# Substitutions in a minibinder against hypoxanthine phosphoribosyltransferase

The target, hypoxanthine phosphoribosyltransferase from an unclassified Bacteroidota bacterium: MSKIDIENNYFTKYISKEEIEKRISLLSNEIDVFFSDESKDNIIISILNGSFIFTADIVRQLSSKCKILFIKLKSYSGTESTGIVKTIIGLDEEIKGKNILVVEDIIDSGKTIKKIYEDLQSLQPASIKIATLLLKPNKYKENIPIDIVGFKIEDDFVIGYGLDINGYGRNLKDIFKKTLI

The starting 68-residue minibinder: GEEEERKRLHEILFQALKGHLKKDLGIEDPALIQEFREETDAVQDADLTDKEKRKGIAKAFRKMRKKQ

The two are predicted to dock like this:
């Protein structure tokens, strides 16, 4: 199926499941390299909800031993942290001295990942690397390196493979981009 | 076909790992980079499972880390 309609939003296939699978294999290799220091513990911190499929596919291919934690961020309004909030689910482990890989589904402006990076850095890990399935390089405005990138994409709105529109489309096997009628 | 695609994917991986050698280990010496290429090419060409190849690539990178 190369075209779909969700609530009068129209989408066309953009990145196939076959392309995603090949890319996941390469990314898993890069992650195994990051986790190759056998003297240190490795932790993946996956940012819910959109990363859940990407994370599952990555970790099932790793040769490295690692712990896998999921966190879900929430936003505050009218507080000290306007528009950027984190809600910690499963971040009850000591991070100090560990190799940390943060896993995102898509990075555009980078405001959220910058806050996550800074918060984790304050806990004195051995290292922090950032992996994302998708990066919009024209929108990325932060100075923190994105270490592992699945696909660099244009500014299009995308769904599938964990990404959604109003909660729908996360279970699509391909990545689709929004089109005009 | 499949052999050409496998070689293409390996080249993509090598270029990414070369970038990590520079960024993470400060390695830019062409002789060391060539040593890394030869070892990772040998792993990729070996009669190994995908999981074994991933372990071999990670081992090659560890060797470079120890040279620092």
């Amino acid at each position: 199926m190369s075209k779909i309609d969700i609530e009068n939003n129209y989408f066309t296939k953009y990145i196939s499941k076959e392309e995603i699978e090949k890319r996941i294999s390469l990314l898993s290799n890069e992650i195994d390299v990051f986790f190759s220091d056998e003297s240190k513990d490795n932790i993946i911190i996956s940012i819910l909800n959109g990363s859940f499929i990407f994370t599952a596919d990555i970790v099932r291919q790793l040769s490295s031993k690692c712990k896998i934690l999921f966190i879900k961020l929430k936003s505050y309004s009218g507080t000290e942290s306007t528009g950027i909030v984190k809600t910690i689910i499963g971040l009850d482990e000591e991070i100090k001295g560990k190799n940390i890989l943060v896993v995102e589904d898509i990075i555009d402006s980078g405001k959220t990942i910058k806050k996550i990076y800074e918060d984790l850095q304050s806990l004195q890990p051995a290292s922090i690397k950032i992996a994302t399935l998708l990066l919009k390089p024209n929108k990325y405005k932060e100075n923190i390196p994105i270490d592992i990138v699945g696909f660099k994409i244009e500014d299009d709105f995308v769904i599938g493979y964990g990404l959604d529109i109003n909660g729908y489309g996360r279970n699509l096997k391909d990545i689709f981009k929004k089109t005009l009628i | 076909g499949e052999e050409e695609e496998r070689k293409r994917l390996h080249e993509i991986l090598f270029q990414a790992l070369k970038g990590h050698l520079k960024k993470d280990l400060g390695i830019e010496d062409p002789a060391l980079i060539q040593e890394f290429r030869e070892e990772t090419d040998a792993v990729q060409d070996a009669d190994l499972t995908d999981k074994e190849k991933r372990k071999g690539i990670a081992k090659a990178f560890r060797k470079m880390r120890k040279k620092q």

The site ran along the target's helix from Lys22 to Ser36 and took in Asp37, Glu38, Gln61, Ser63, Lys129 and Asp147 nearby. The binder faced it with helices 1 and 3. All structures and binding outcomes here were estimated by computation, and none was measured. Each variant was built on and compared with the reference, meaning the best design up to that point.

## Lys23Asp and Arg62Gln

The first variant had aspartate in place of Lys23 (helix 1) and glutamine in place of Arg62 (helix 3). The lysine had grazed the target's Pro145 and Asp147, while the arginine had rested on its Ser36 and formed a salt bridge with its Glu38.

For binding, the pair was predicted to be about on par with the reference, which was retained. Asp23 made no steady contact, Gln62 only brushed the target's Ser36 and Asp37, and the binder's Arg65 lost its hydrogen bond to Ser36. The contacts did not explain why these losses were tolerated.

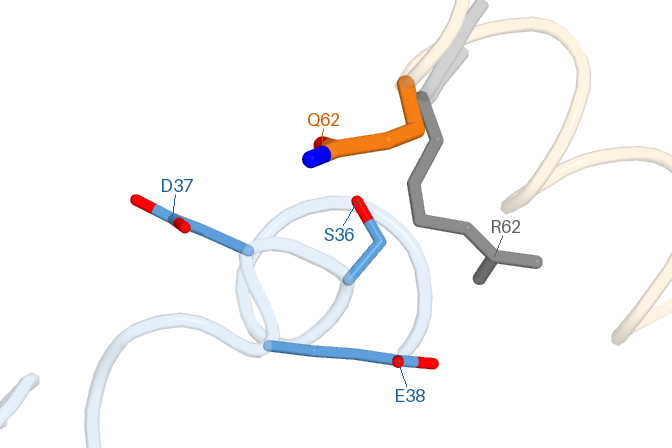
Glutamine in place of Arg62 near the target's Ser36, Asp37 and Glu38, with the old side chain gray, the new one orange and target residues blue. Dashes in these pictures mark polar contacts in a single prediction; a bond that most other predictions lack is treated as absent in the text.

## Lys7Arg and Gln15Glu

Helix 1 received arginine in place of Lys7 and glutamate in place of Gln15, neither of which had touched the target steadily.

Their computed influence on binding was roughly neutral, and the reference stood. The binder's Arg65 gained contact with the target's Asp37, but both new residues stayed off the interface, probably explaining the indifference.

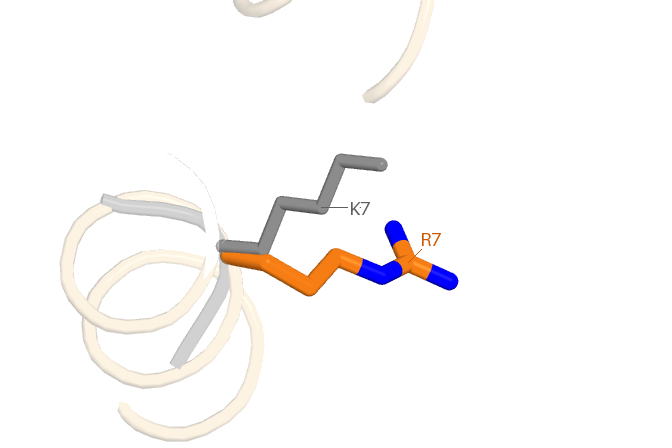
Arginine in place of Lys7, with no target residue close enough to draw.

## Phe61Leu

Leucine was put in place of Phe61, whose ring lay against the target's Val33 from helix 3.

This variant fell far short of the reference in the predictions and yielded no reliable bound arrangement. Leucine is hydrophobic too, so the ring's size and flat shape may have mattered.

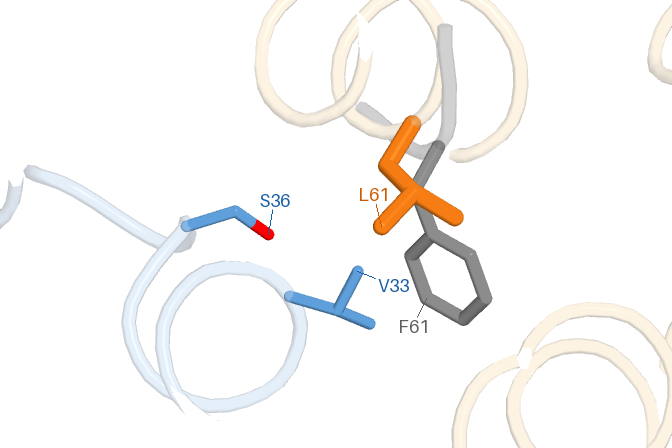
Leucine in place of Phe61, beside the target's Val33 and Ser36.

## His20Val

Valine in place of His20 removed a helix 1 side chain that had hydrogen-bonded to the target's Glu30.

With valine, the binder was expected to bind less tightly. Val20 merely skimmed the target's Val33. The binder's Lys51 gained a backbone hydrogen bond with the target's Ser63, and Arg65 met the target's Asp37, but these apparently did not offset losing histidine's polar ring.

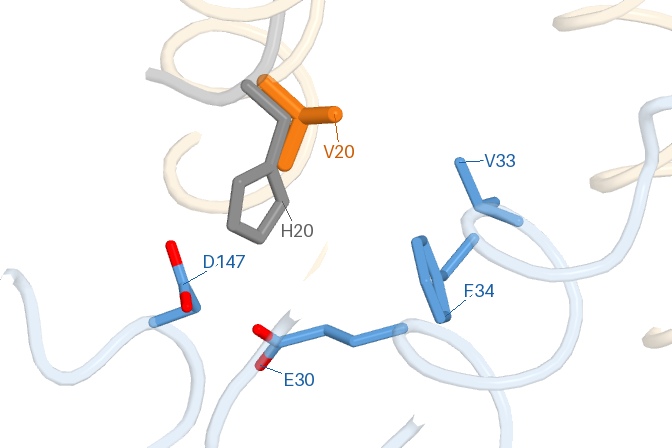
Valine in place of His20, near the target's Glu30, Val33, Phe34 and Asp147.

## Leu13His and Lys55Thr

This variant combined histidine in place of Leu13 (helix 1) with threonine in place of Lys55 (helix 3). The old residues had leaned on the target's Asn29 and Ser63, respectively.

The change hurt predicted binding badly, leaving no dependable model of the complex. The ring might have fitted poorly, or threonine weakened the helix, but the effects could not be separated.

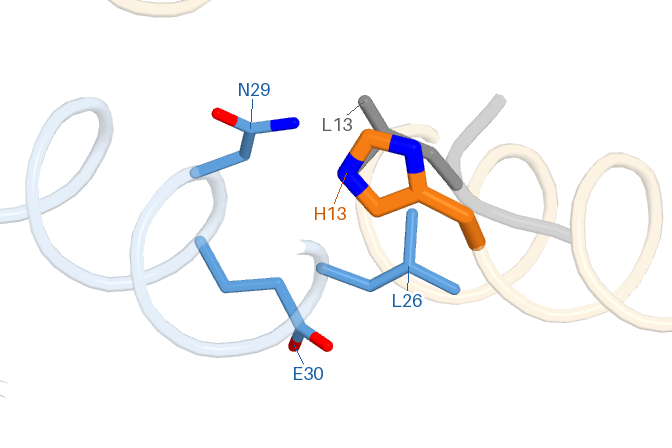
Histidine in place of Leu13, near the target's Leu26, Asn29 and Glu30.

## Leu13Gln and Ala58Leu

Next came glutamine in place of Leu13, which had contacted the target's Asn29, and leucine in place of Ala58, which had scarcely reached its Asp32, Val33 and Ser36 from helix 3.

In modelled binding, the pair was superior to the reference and replaced it. Gln13 lay against the target's Leu26 and Asn29, hydrogen-bonding to the latter, while Leu58 settled on its Asp32 and Ser36. The binder's His20 gained packing with the target's Glu30 and Val33 and a hydrogen bond to Lys129, although the binder's Ile12 left the target's Leu26. An amide partner for asparagine and a better-filled gap were both plausible benefits, but neither was isolated.

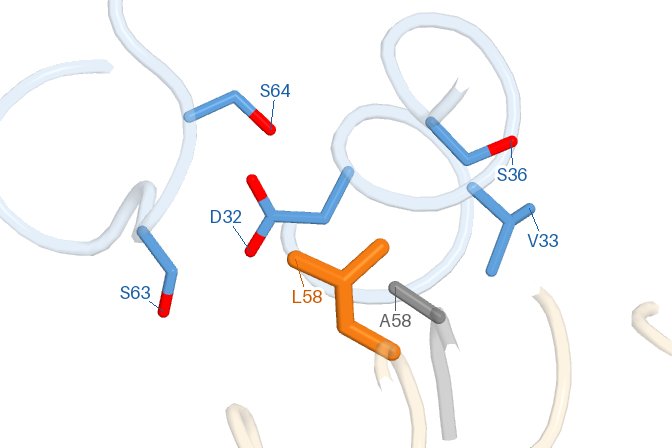
Leucine in place of Ala58, near the target's Asp32, Val33 and Ser36.

## Leu17Phe

On the new reference, phenylalanine was put in place of Leu17, the helix 1 residue nestled against the target's Val33.

This substitution strongly disfavored binding in the calculations, and no convincing complex emerged. The rigid ring was probably too large for a space that suited leucine.

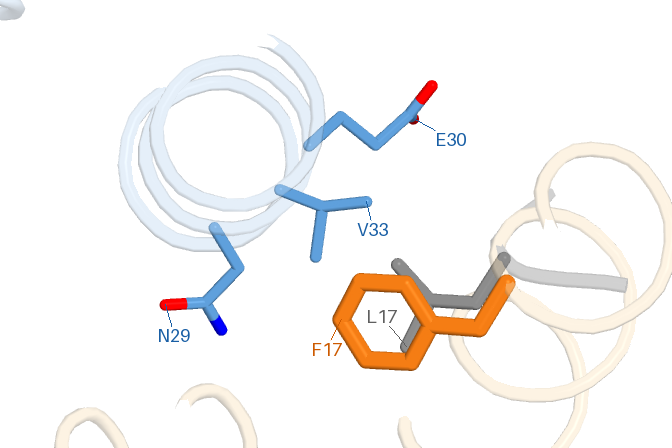
Phenylalanine in place of Leu17, near the target's Asn29, Glu30 and Val33.

## Lys55Leu

Leucine went in place of Lys55, which by now only grazed the target's Ser63.

The variant was predicted to underperform the reference. Leu55 touched Ser63 just as lightly, but contacts shifted elsewhere. The binder's Arg54 gained hydrogen bonds to the target's Ser25 and Asn29, while its Glu5 lost a salt bridge to the target's Lys22, and its Gln13 and His20 lost some packing. Local contacts offered no clear explanation.

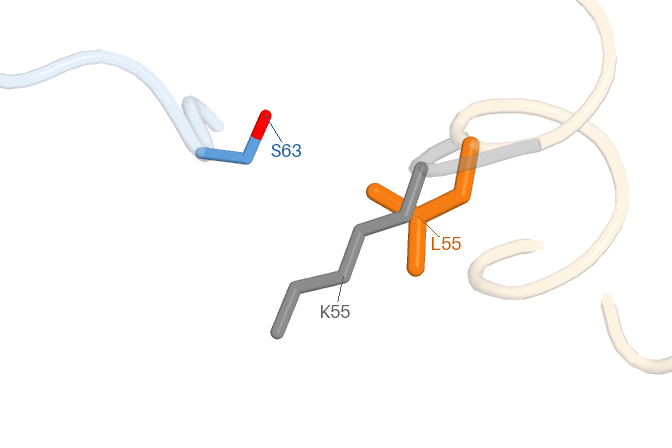
Leucine in place of Lys55, beside the target's Ser63.

## Phe61Trp

Tryptophan in place of Phe61 enlarged the ring that met the target's Val33.

With it, the modelled binder appeared to bind far less tightly. Trp61 still covered Val33 and added a hydrogen bond to the target's Ser36. However, the binder's Gln13 lost its hydrogen bond to the target's Asn29, His20 lost packing with the target's Glu30 and Val33, and the binder's Lys23 approached the like-charged target Lys129. The extra bulk seemingly displaced helix 1.

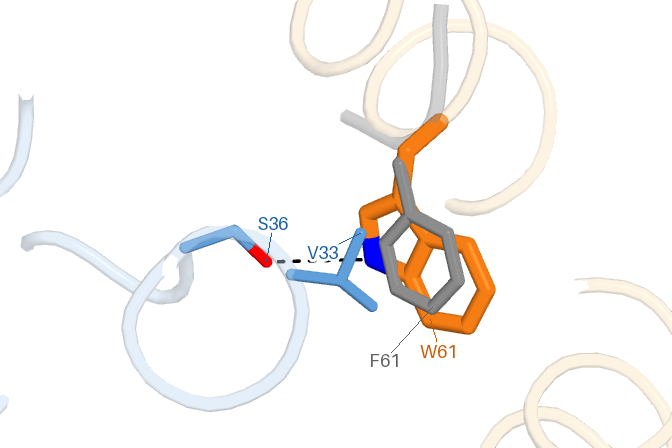
Tryptophan in place of Phe61, beside the target's Val33 and Ser36.

## Glu5Gln

Glutamine in place of Glu5 neutralized the early helix 1 residue that had paired with the target's Lys22.

The change hurt predicted binding. Gln5 hardly reached Lys22, though the binder's Gln13 gained a hydrogen bond to the target's Leu26 backbone. Since glutamine resembles glutamate in size, the missing charge was the likely cause.

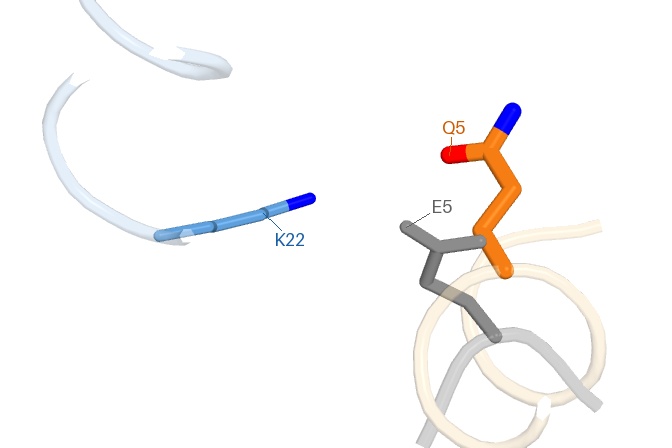
Glutamine in place of Glu5, beside the target's Lys22.

## Glu39Met and Arg65Asn

This variant had methionine in place of Glu39 (helix 2) and asparagine in place of Arg65 (helix 3). The glutamate had no steady target contact, whereas the arginine had hydrogen-bonded to the target's Ser36 and formed a salt bridge with its Asp37.

For binding, the pair was computed to be far inferior to the reference, with no trustworthy placement on the target. Short, neutral asparagine could not reproduce the salt bridge, but methionine might also have disturbed the binder.

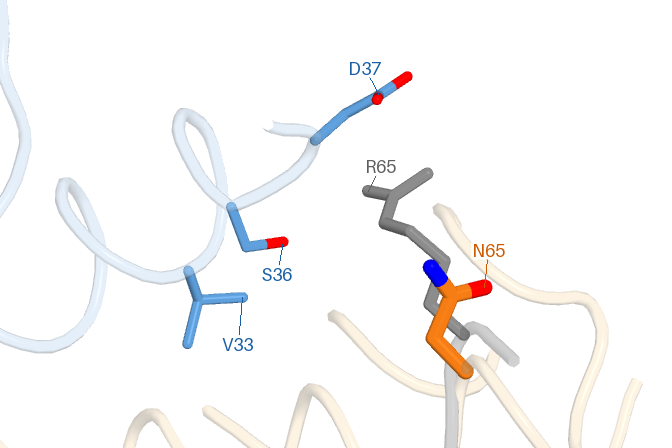
Asparagine in place of Arg65, near the target's Val33, Ser36 and Asp37.

## Ile33Val and Phe61Trp

Valine in place of the binder's Ile33, a helix 2 residue without steady target contact, accompanied tryptophan in place of Phe61, which had touched the target's Val33.

Together they strongly disfavored predicted binding. The new valine stayed off the interface, and Trp61 again met the target's Val33 and Ser36. Helix 1 lost interactions with the target's Lys22, Asn29 and Glu30. Tryptophan alone had behaved similarly, making it the probable cause.

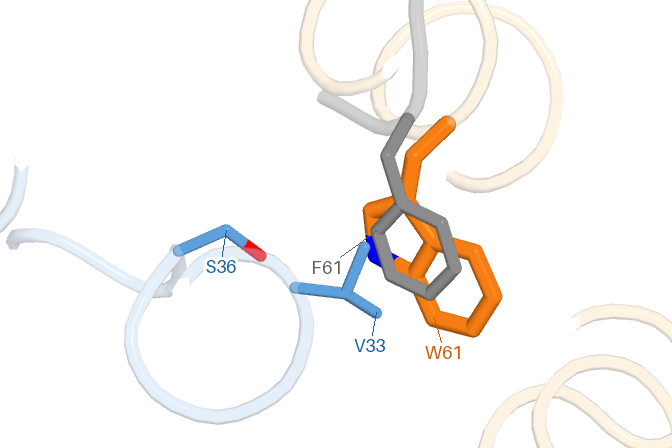
Tryptophan in place of Phe61, with the target's Val33 and Ser36.

## Arg62Ile

Isoleucine was put in place of Arg62, which had hydrogen-bonded to the target's Ser36 backbone and paired with its Glu38.

The variant trailed the reference by a wide predicted margin, and its position on the target was unresolved. Glutamine had been tolerated here in an earlier pair, so charge was probably not the whole explanation. Isoleucine also lacks side-chain hydrogen-bond donors and branches close to the backbone.

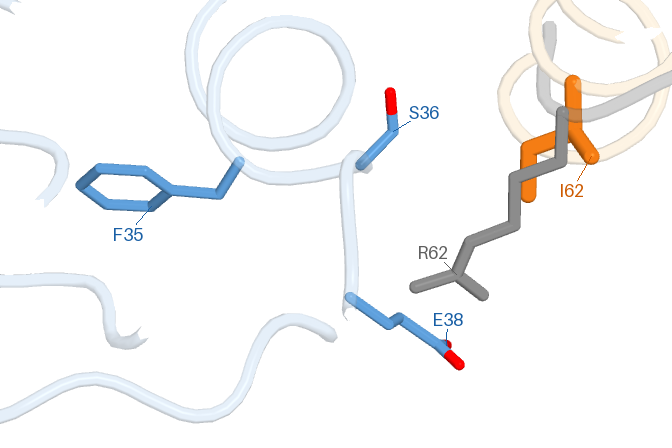
Isoleucine in place of Arg62, near the target's Phe35, Ser36 and Glu38.

## Arg54Lys and Arg62Leu

Helix 3 received lysine in place of Arg54 and leucine in place of Arg62. Arg54 had hydrogen-bonded to the target's Gln61 side chain and backbone, and Arg62 had engaged its Ser36 and Glu38.

With both substitutions, the binder was expected to bind much less tightly, and no reliable complex was obtained. Lysine lacks arginine's broad hydrogen-bonding head, but a nonpolar residue at position 62 might alone have accounted for the result.

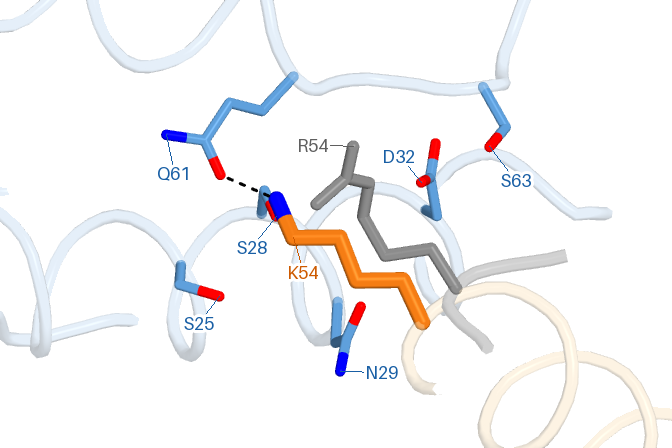
Lysine in place of Arg54, near the target's Ser25, Ser28, Asp32 and Gln61.

## His20Lys and Arg65Lys

Lysine went in place of both His20 and Arg65. The histidine had bridged the target's Glu30 and Lys129 while touching its Val33, and the arginine had held its Ser36 and Asp37.

The change severely hurt computed binding and left the docking uncertain. Histidine can both donate and accept hydrogen bonds, whereas lysine only donates and might repel the target's Lys129. The contribution from position 65 remained unknown.

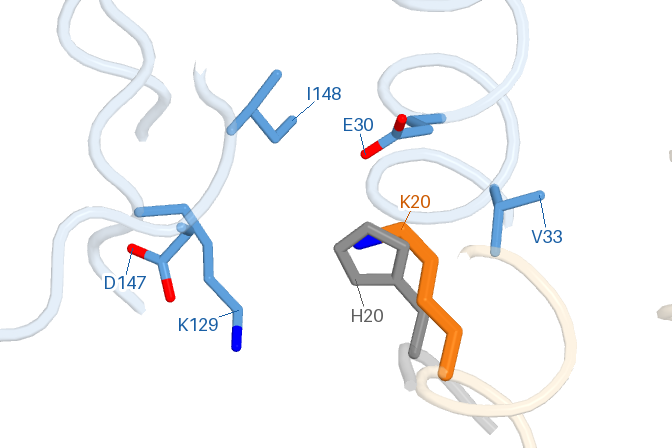
Lysine in place of His20, near the target's Glu30, Val33, Lys129 and Asp147.

## Leu17Phe and Lys55Arg

Phenylalanine in place of Leu17, a neighbor of the target's Val33, was paired with arginine in place of Lys55, which had brushed its Ser63.

Predicted binding was far inferior to that of the reference, with no credible bound structure. Phenylalanine alone had done the same, so this said little about arginine.

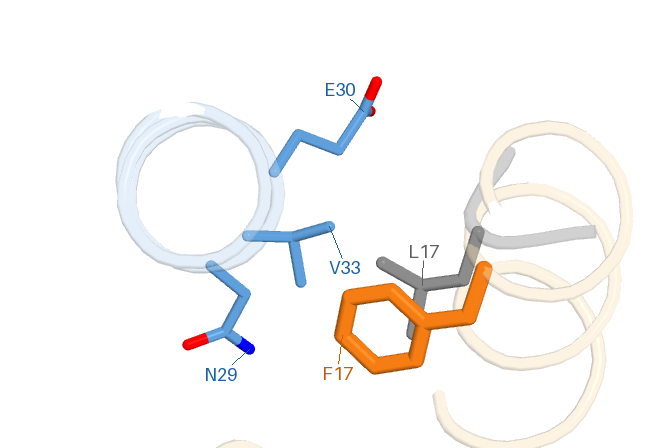
Phenylalanine in place of Leu17, with the target's Asn29, Glu30 and Val33.

## Lys23Glu

Glutamate in place of Lys23 reversed a charge that, in this reference, formed a salt bridge with the target's Asp147.

The substitution disfavored modelled binding. Glu23 made no steady contact, although the binder's Arg54 and Ile57 gained contacts with the target's Asn29. The lost bridge was the likely cost. Aspartate had been tolerated here in the first variant, but that reference had no such bridge to lose.

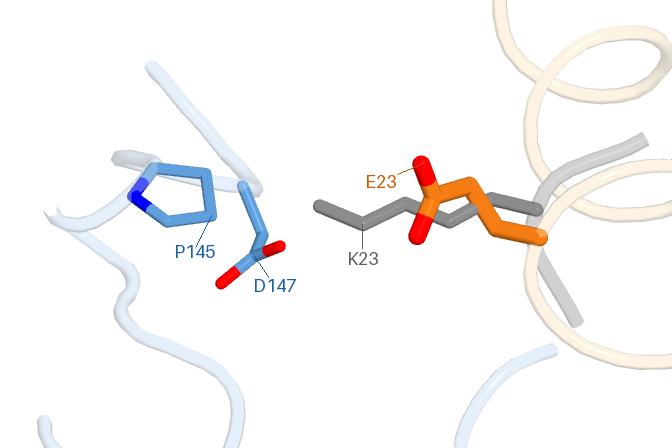
Glutamate in place of Lys23, near the target's Pro145 and Asp147.

## His10Asn

Asparagine was put in place of His10, a helix 1 residue with no steady target contact.

This variant was predicted to outperform the reference and replaced it. Asn10 also stayed off the interface, but the binder's Gln13 gained a hydrogen bond to the target's Leu26 backbone, and its Arg54 came against the target's Ser28. The effect was presumably indirect, and the contacts did not reveal how it arose.

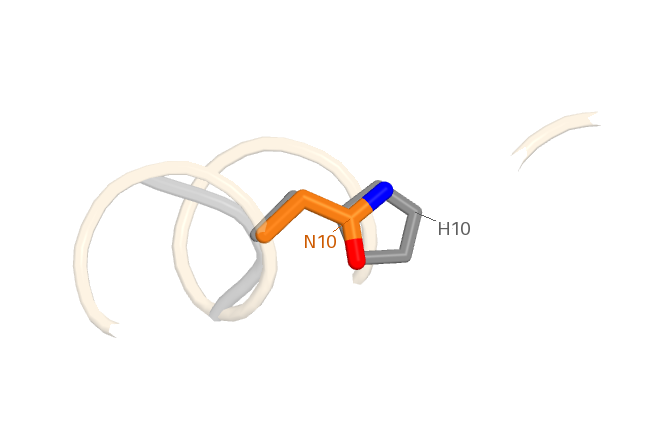
Asparagine in place of His10, with no target residue close enough to draw.

## The final design and what the target favored

The best design carried asparagine in place of His10, glutamine in place of Leu13 and leucine in place of Ala58. Its interface was confidently modelled, and its predicted binding far exceeded that of the start.

Final sequence: GEEEERKRLNEIQFQALKGHLKKDLGIEDPALIQEFREETDAVQDADLTDKEKRKGILKAFRKMRKKQ

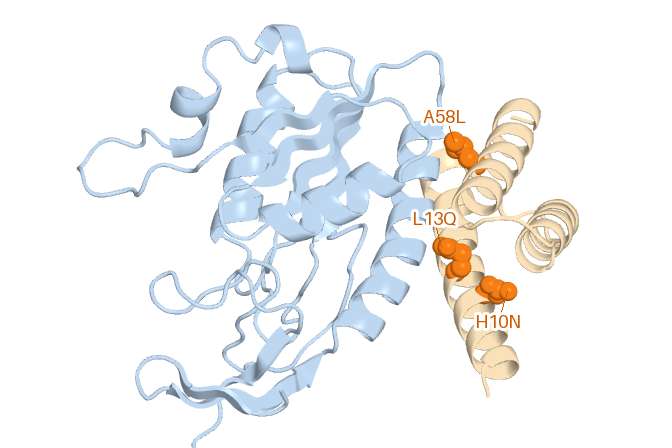
The final complex, with the target pale blue, the binder pale orange and side chains that differ from the start as orange spheres.

The predictions favored a closely fitted hydrophobic center, with the binder's Leu17 and Phe61 against the target's Val33. Beside it, they favored the combination of Gln13, hydrogen-bonding to the target's Asn29, and Leu58, covering its Asp32 and Ser36. Asparagine was preferred to histidine at binder position 10, off the interface.

Around this center, the favored side chains were polar and complementary. On helix 1, Glu5 paired with the target's Lys22, and His20 and Asp24 engaged its Lys129, with His20 also bonding to its Glu30. On helix 3, Arg54, Arg62 and Arg65 reached the target's Gln61, Glu38 and Asp37, respectively. Asp24 was never varied, and Arg54 and Arg65 were changed only in pairs, so their individual importance was less certain.

The predictions argued against a ring at binder position 17, leucine or tryptophan at 61, nonpolar replacements at 20, 55 or 62, a neutralized Glu5, and a reversed charge at 23 when lysine there reached the target's Asp147.